The target was a DUF1854 domain-containing protein from Sulfuriferula.

Target sequence: MLDIIQNAKAQWCYTDSEGQQHVDVVAVRAFPLSAPEQGVSIVSSAGHELQWIEDLAHLDNASQMTLATLLAQREFMPEILSINTVSSYATPSVWAVMTDKGETEFTLKGEEDIRRLTHTRLLIADSNGLQFVINDIEKLDHASRRRLDRFL

Starting minibinder sequence: SEIEKAVSDYLKTGDKKEFAKKMHELVKKAFKEGDKELKKEIATKFSQALIEKGEEASAPNLLFILNAFN

Structure prediction before any mutation:
């Protein structure tokens, strides 16, 4: 049974087996498309794993429903549509981006946090562990592409 | 090595549950021992195995899970 509830600020809180409450947690699936019930991690706001769940089917029904809600929030993976500014071409660098979920800023800790998935697709992890995707670098505007290329 | 065994087993069987379990066990060990090179090897080889099995869409989440041990 997982102890996950929302507080008055609509933040999801996980209480661990030792009774310690962790505010503003996320959950992530290892295989979000092909095996969504196999391998789920609950992660703190500081980016550290709190709980590993091998198989969601072993949880009680209430826990599965609550976790499904929390997982849906993490499956929020913004697509970067443009890179509007970067604070520096040396890392750490603060990127101001437009995404399909709206404008936001994040901190790129190091160039190693930019991972090439294909010739045109990149994954970028921010300093807090939030994942951003560039689905096709060839569709970026010229200014965004020039900014990106300085980190590649 | 344990990494090569886990990858080989996944490439043969497609068993995602066992693959995720072995990945998690290995990264937890690497974190406990402070072995940053082992963590990099896990990330590289497990991601390559995902690509070989046509599961590249899972790589971002797997890397997020690995990075929860830092």
């Amino acid at each position: 049974m997982l102890d996950i509830i929302q507080n008055a600020k609509a933040q999801w809180c996980y209480t661990d087996s030792e009774g310690q409450q962790h505010v503003d947690v996320v959950a992530v699936r290892a295989f979000p498309l092909s095996a969504p019930e196999q391998g789920v991690s609950i992660v703190s706001s500081a980016g550290h794993e709190l709980q590993w769940i091998e198989d969601l089917a072993h949880l009680d029904n209430a826990s599965q429903m609550t976790l499904a809600t929390l997982l849906a929030q993490r499956e929020f993976m913004p697509e970067i549509l443009s890179i509007n500014t970067v604070s520096s071409y040396a890392t750490p660098s603060v990127w101001a981006v437009m995404t399909d979920k709206g404008e936001t800023e994040f901190t790129l800790k190091g160039e190693e946090d930019i991972r090439r998935l294909t010739h045109t697709r990149l994954l970028i992890a921010d300093s807090n562990g939030l994942q951003f995707v560039i689905n096709d670098i060839e569709k970026l505007d010229h200014a965004s592409r020039r900014r990106l290329d300085r980190f590649l | 090595s344990e990494i090569e065994k886990a990858v080989s087993d996944y490439l043969k069987t497609g068993d995602k549950k066992e693959f995720a379990k072995k990945m998690h066990e290995l990264v937890k060990k690497a974190f406990k021992e402070g072995d940053k090179e082992l963590k990099k090897e896990i990330a590289t080889k497990f991601s390559q195995a995902l690509i070989e099995k046509g599961e590249e869409a899972s790589a971002p989440n797997l890397l997020f899970i690995l990075n929860a041990f830092n």

All structures and binding effects here were computed rather than measured, so experiments might show something different.

The first variant carried F69R, in the binder's C-terminal loop, where F69 lay against target E49. When it was introduced, the predicted complex was far weaker, and the binder could not be placed reliably. Arginine might seem a natural partner for glutamate, but the aromatic ring probably supplied packing that a flexible, charged chain could not.

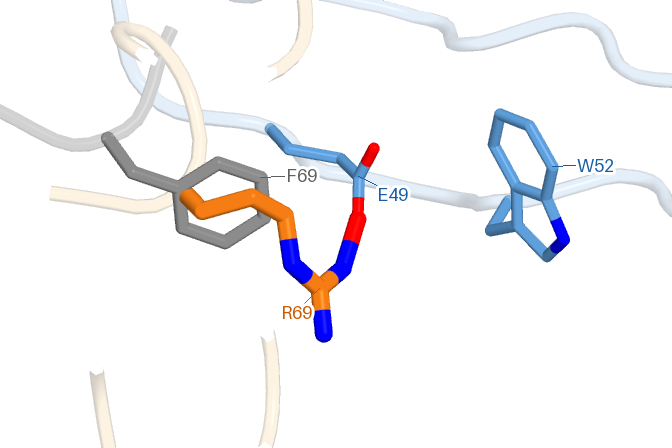
F69R near target E49 and W52, with the old side chain gray, the new one orange and target residues blue. These views use one predicted model apiece and draw its polar contacts as dashes; only those that persist from model to model count as bonds in the text.

K21R changed a helix 2 lysine that rested on target E54. With the starting sequence still the working design, the edit lowered predicted affinity. R21 kept the E54 contact, and binder K17 now reached E54 too, so the contacts did not explain the loss.

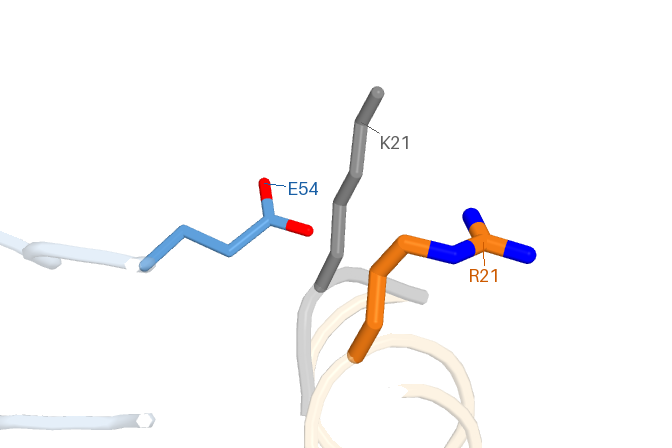
K21R beside target E54.

N70I replaced the binder's terminal asparagine, which only grazed target G47 and H48. Once it was made, the binder was expected to grip far more loosely than the working design. No dependable pose emerged; this chain end may have suited a polar group better than a branched hydrocarbon.

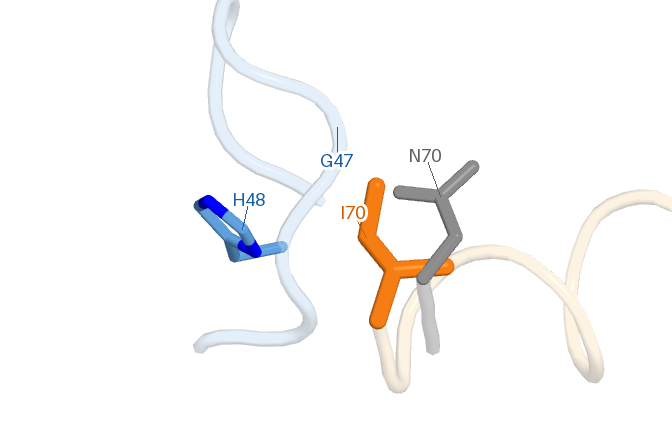
N70I near target G47 and H48.

In helix 4, S58R replaced a serine that sat against target F31. The modelled complex was much weaker with this edit, and its geometry was uncertain. Arginine was probably too large for a position so close to the target's loop.

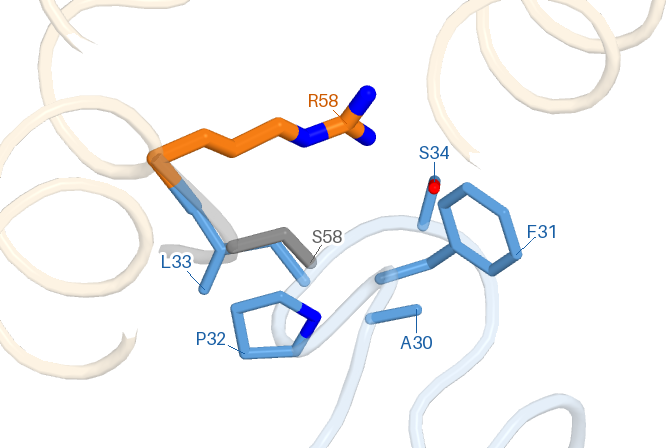
S58R alongside the target loop from A30 to S34.

N61D altered a helix 4 asparagine that touched target V28, R29 and P32 and hydrogen-bonded to the R29 backbone. Against the working design, it sharply lowered computed affinity, leaving no clear binding mode. Aspartate has nearly the same shape but is charged and lacks the amide's hydrogen-bond donor, which suggested that the amide itself mattered.

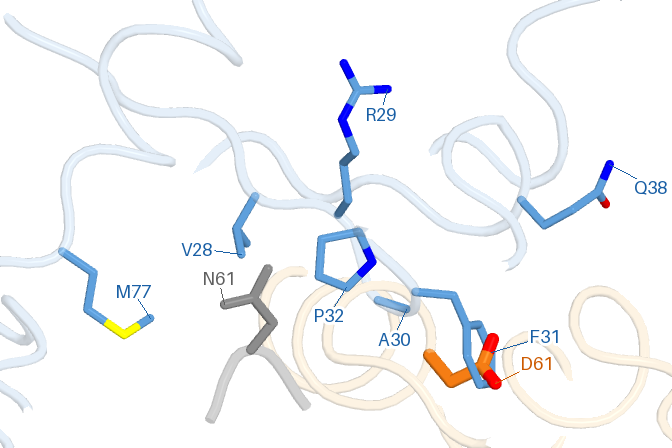
N61D laid onto the earlier design's pose, near target V28, R29 and P32.

F64L shrank a helix 4 side chain that spanned target V26, V28, V43 and R74. With leucine there, the predicted grip was looser and the binder's placement doubtful. Leucine is also hydrophobic, but it probably covered these strand valines less fully than the broad ring had.

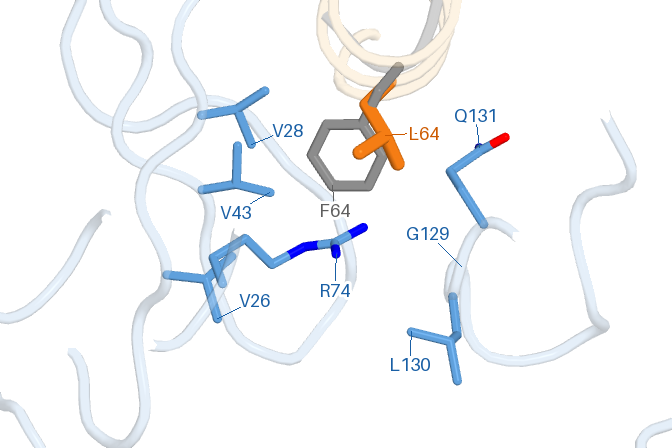
F64L among target V26, V28, V43 and R74.

P60E replaced a proline early in helix 4 that nestled against target M77, L117 and L123. When it was introduced, the complex was predicted to be weaker, with no trustworthy arrangement. A carboxylate was plausibly a poor match for that nonpolar patch.

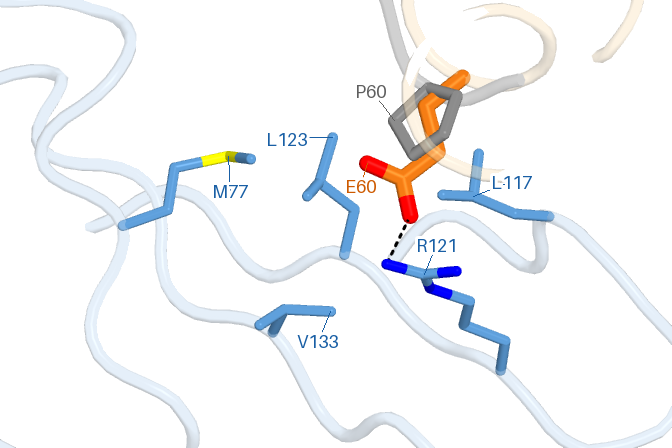
P60E near target M77, L117, R121 and L123.

K17E reversed the charge of a helix 2 lysine that contacted target Q38 and formed a salt bridge with target D55. Relative to the working design, modelled affinity fell steeply. The new contacts could not be read reliably, but an attraction to D55 had likely become a repulsion.

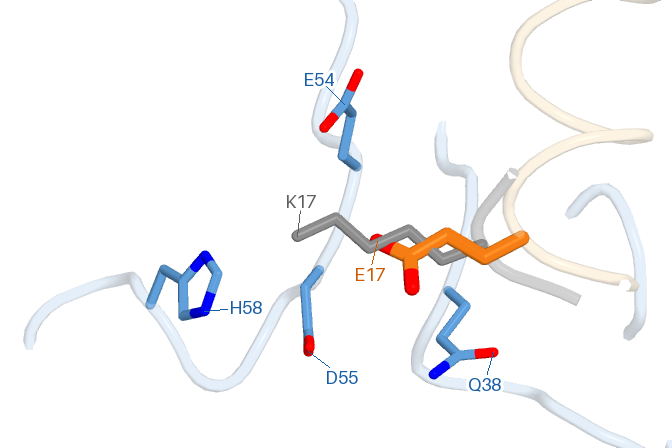
K17E near target Q38, E54, D55 and H58.

A68E enlarged a helix 4 alanine that lay against target V43 and E49, its backbone hydrogen-bonded to that of E49. After this edit, the binder was expected to hold on far more loosely, and its pose was unresolved. Where two backbones came this close, there was probably little room for a long side chain.

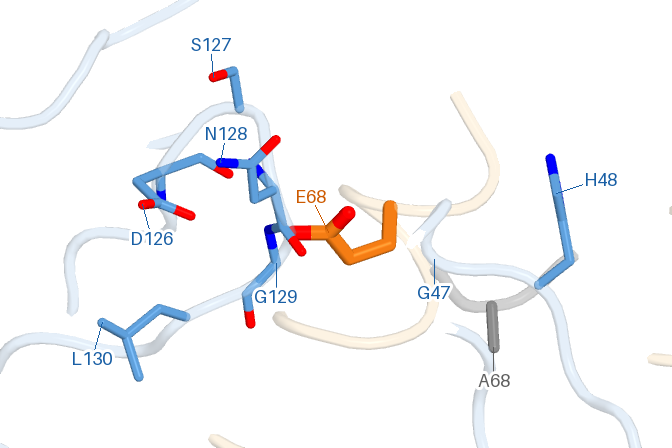
A68E laid onto the earlier design's pose, near target G47, H48 and D126 to L130.

P60S put a small polar residue in place of the proline touching target M77, L117 and L123. The computed complex was weaker, again without a reliable pose. Since neutral serine and charged glutamate both lost ground, the common cause was probably the loss of proline's nonpolar ring or its backbone rigidity.

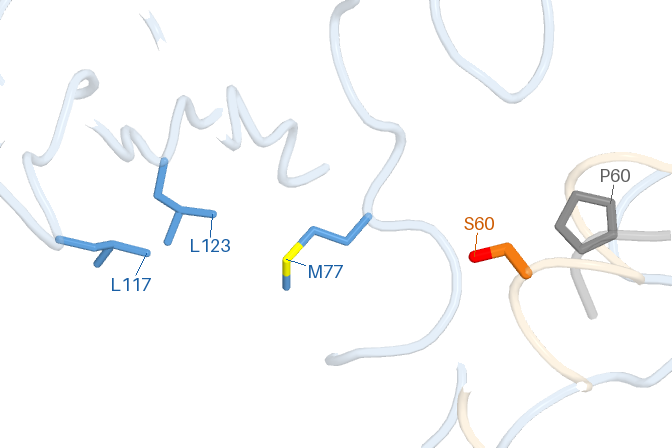
P60S facing target M77, L117 and L123.

N61R placed arginine where the binder's asparagine had bonded to the backbone of target R29. With the working design as the baseline, it greatly reduced predicted affinity, and no convincing placement was found. Taken with N61D, this suggested a site suited to a compact, neutral amide.

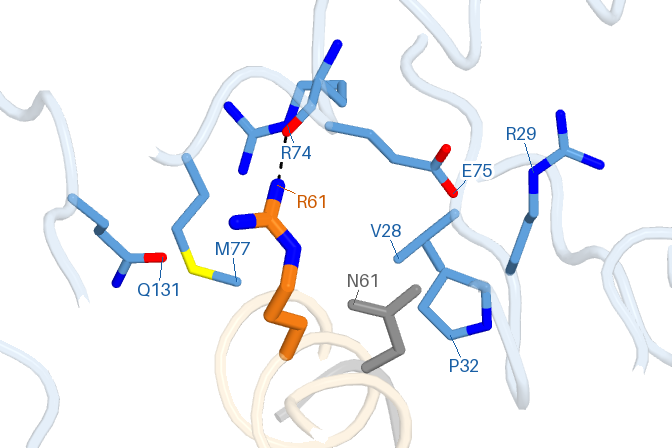
N61R near target V28, R29, P32 and R74.

L62F changed a helix 4 leucine that had no consistent contact with the target. Once it was made, the binder was predicted to grip more tightly than the working design. F62 lay against target A30 and F31; binder E55 also gained contact with F31, while binder F19 lost it. The larger ring probably reached a hydrophobic surface that leucine could not. This variant became the working design.

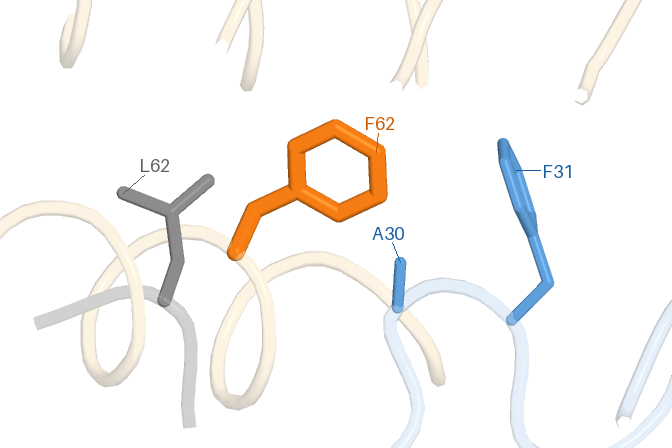
L62F beside target A30 and F31.

N61D was then made in this background, where N61 touched target V28 and P32 and still bonded to the R29 backbone. The modelled complex was far weaker and its structure uncertain. The neighbouring F62 apparently could not make up for losing the amide.

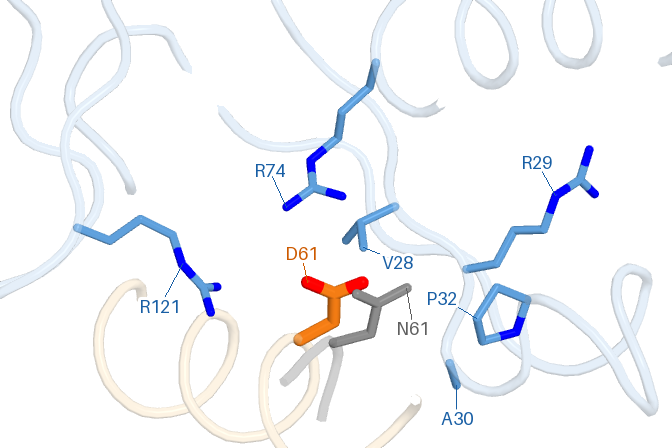
N61D laid onto the earlier design's pose, near target V28, R29, A30 and P32.

A57E replaced an alanine near the start of helix 4 that touched target L33. Compared with the working design, it raised predicted affinity. E57 kept the L33 contact, while binder E55 lost target F31 and binder S58 lost a hydrogen bond to the backbone of target A30. Those changes did not account for the gain, though glutamate generally suits the N-terminal end of a helix. A57E was carried forward with L62F.

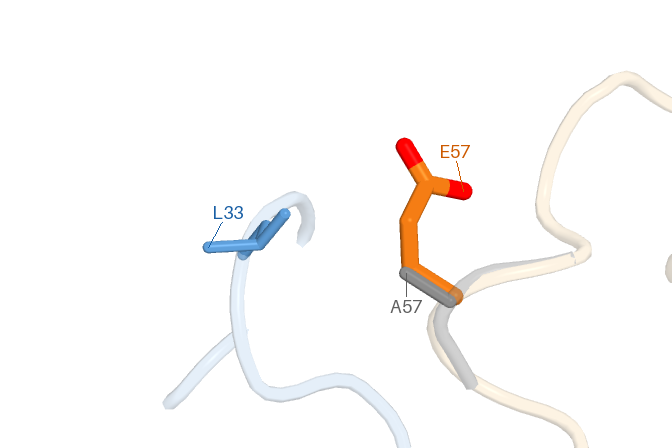
A57E beside target L33, with the old binder laid onto the new pose.

K36E reversed a charge on helix 3, at a position with no lasting target contact. With this edit, the expected grip was about as tight as the working design's. E36 did not engage the target either, which probably explained the indifference, and the edit was not kept.

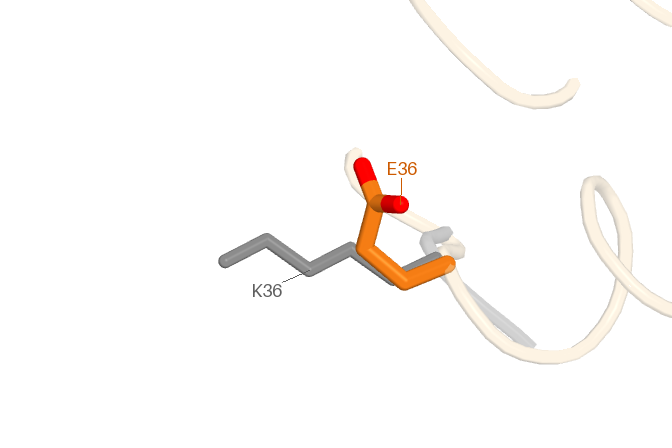
K36E, with no target residue close enough to be drawn.

A68R put arginine in place of the alanine tucked against target V43 and E49. When it was introduced, the predicted complex was much weaker. R68 touched target V43, H48 and E49 and hydrogen-bonded to the G47 backbone, but the backbone pairing with E49 was gone. Binder F64 also lost target V26 and V43, and binder N70 lost its own bond to G47. As with glutamate, bulk was the likely problem, apparently levering the helix out of position.

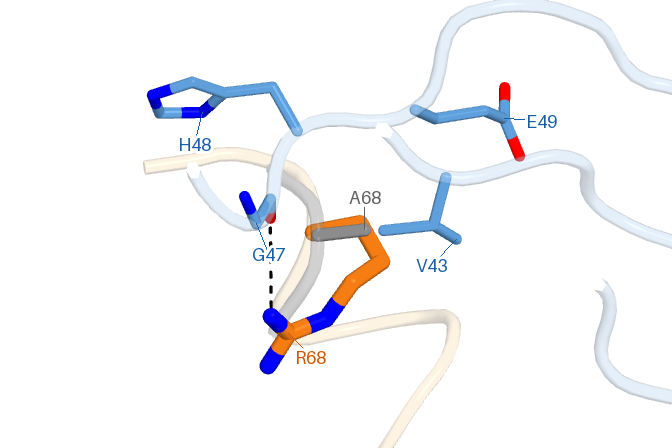
A68R among target V43, G47, H48 and E49.

L66M exchanged a helix 4 leucine that made no persistent target contact. Against the working design, it increased computed affinity. M66 made no such contact either, but binder E55 regained target F31 and binder A68 picked up target H48. The flexible methionine may have acted indirectly, adjusting how the helix sat within the binder. The edit was kept.

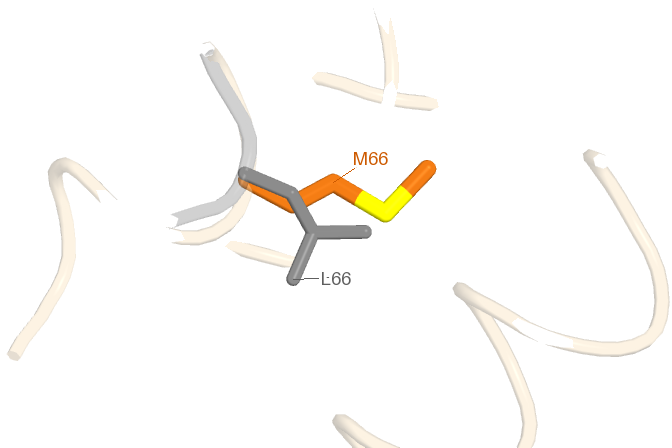
L66M, with no target residue near enough to be shown.

The best design overall combined A57E, L62F and L66M, and was predicted to bind far better than the start, with a confidently modelled interface.

Final sequence: SEIEKAVSDYLKTGDKKEFAKKMHELVKKAFKEGDKELKKEIATKFSQALIEKGEEESAPNFLFIMNAFN

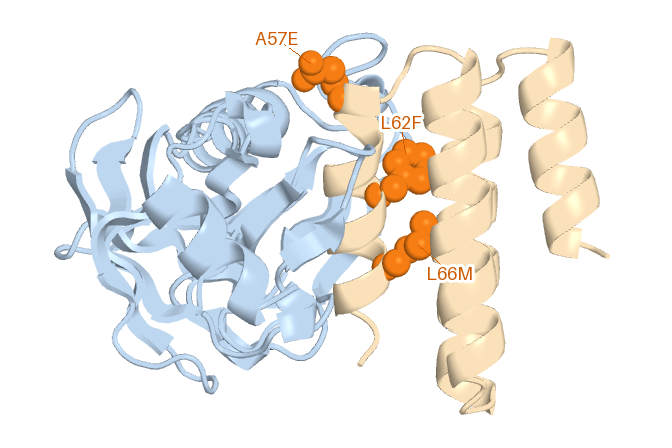
The final complex, with the target pale blue, the binder pale orange and the side chains changed by A57E, L62F and L66M as orange spheres.

The predictions favored a binder that laid helix 4 closely along the target's strands and its F31 loop. On that helix they preferred proline at 60 against target L117 and L123, an aromatic ring at 62 against target A30 and F31, and another at 64 over the target's valines. Binder I65, never varied, extended that packing to target W52. Asparagine at 61 and alanine at 68 supplied hydrogen bonds to the target backbone, and a small residue suited 58. Glutamate was favored at 57, where the final model showed a salt bridge to target R121, as was methionine at 66, away from direct contact.

Beyond helix 4, the predictions favored binder lysines at 17 and 21 facing target D55 and E54, phenylalanine at 69, and a polar asparagine at 70, which in the final model hydrogen-bonded to target G47 and H48. They argued against long, charged side chains at binder positions 58, 68 and 69, either charge at 61, polar replacements at 60, and an acid at 17 opposite the target's acidic loop.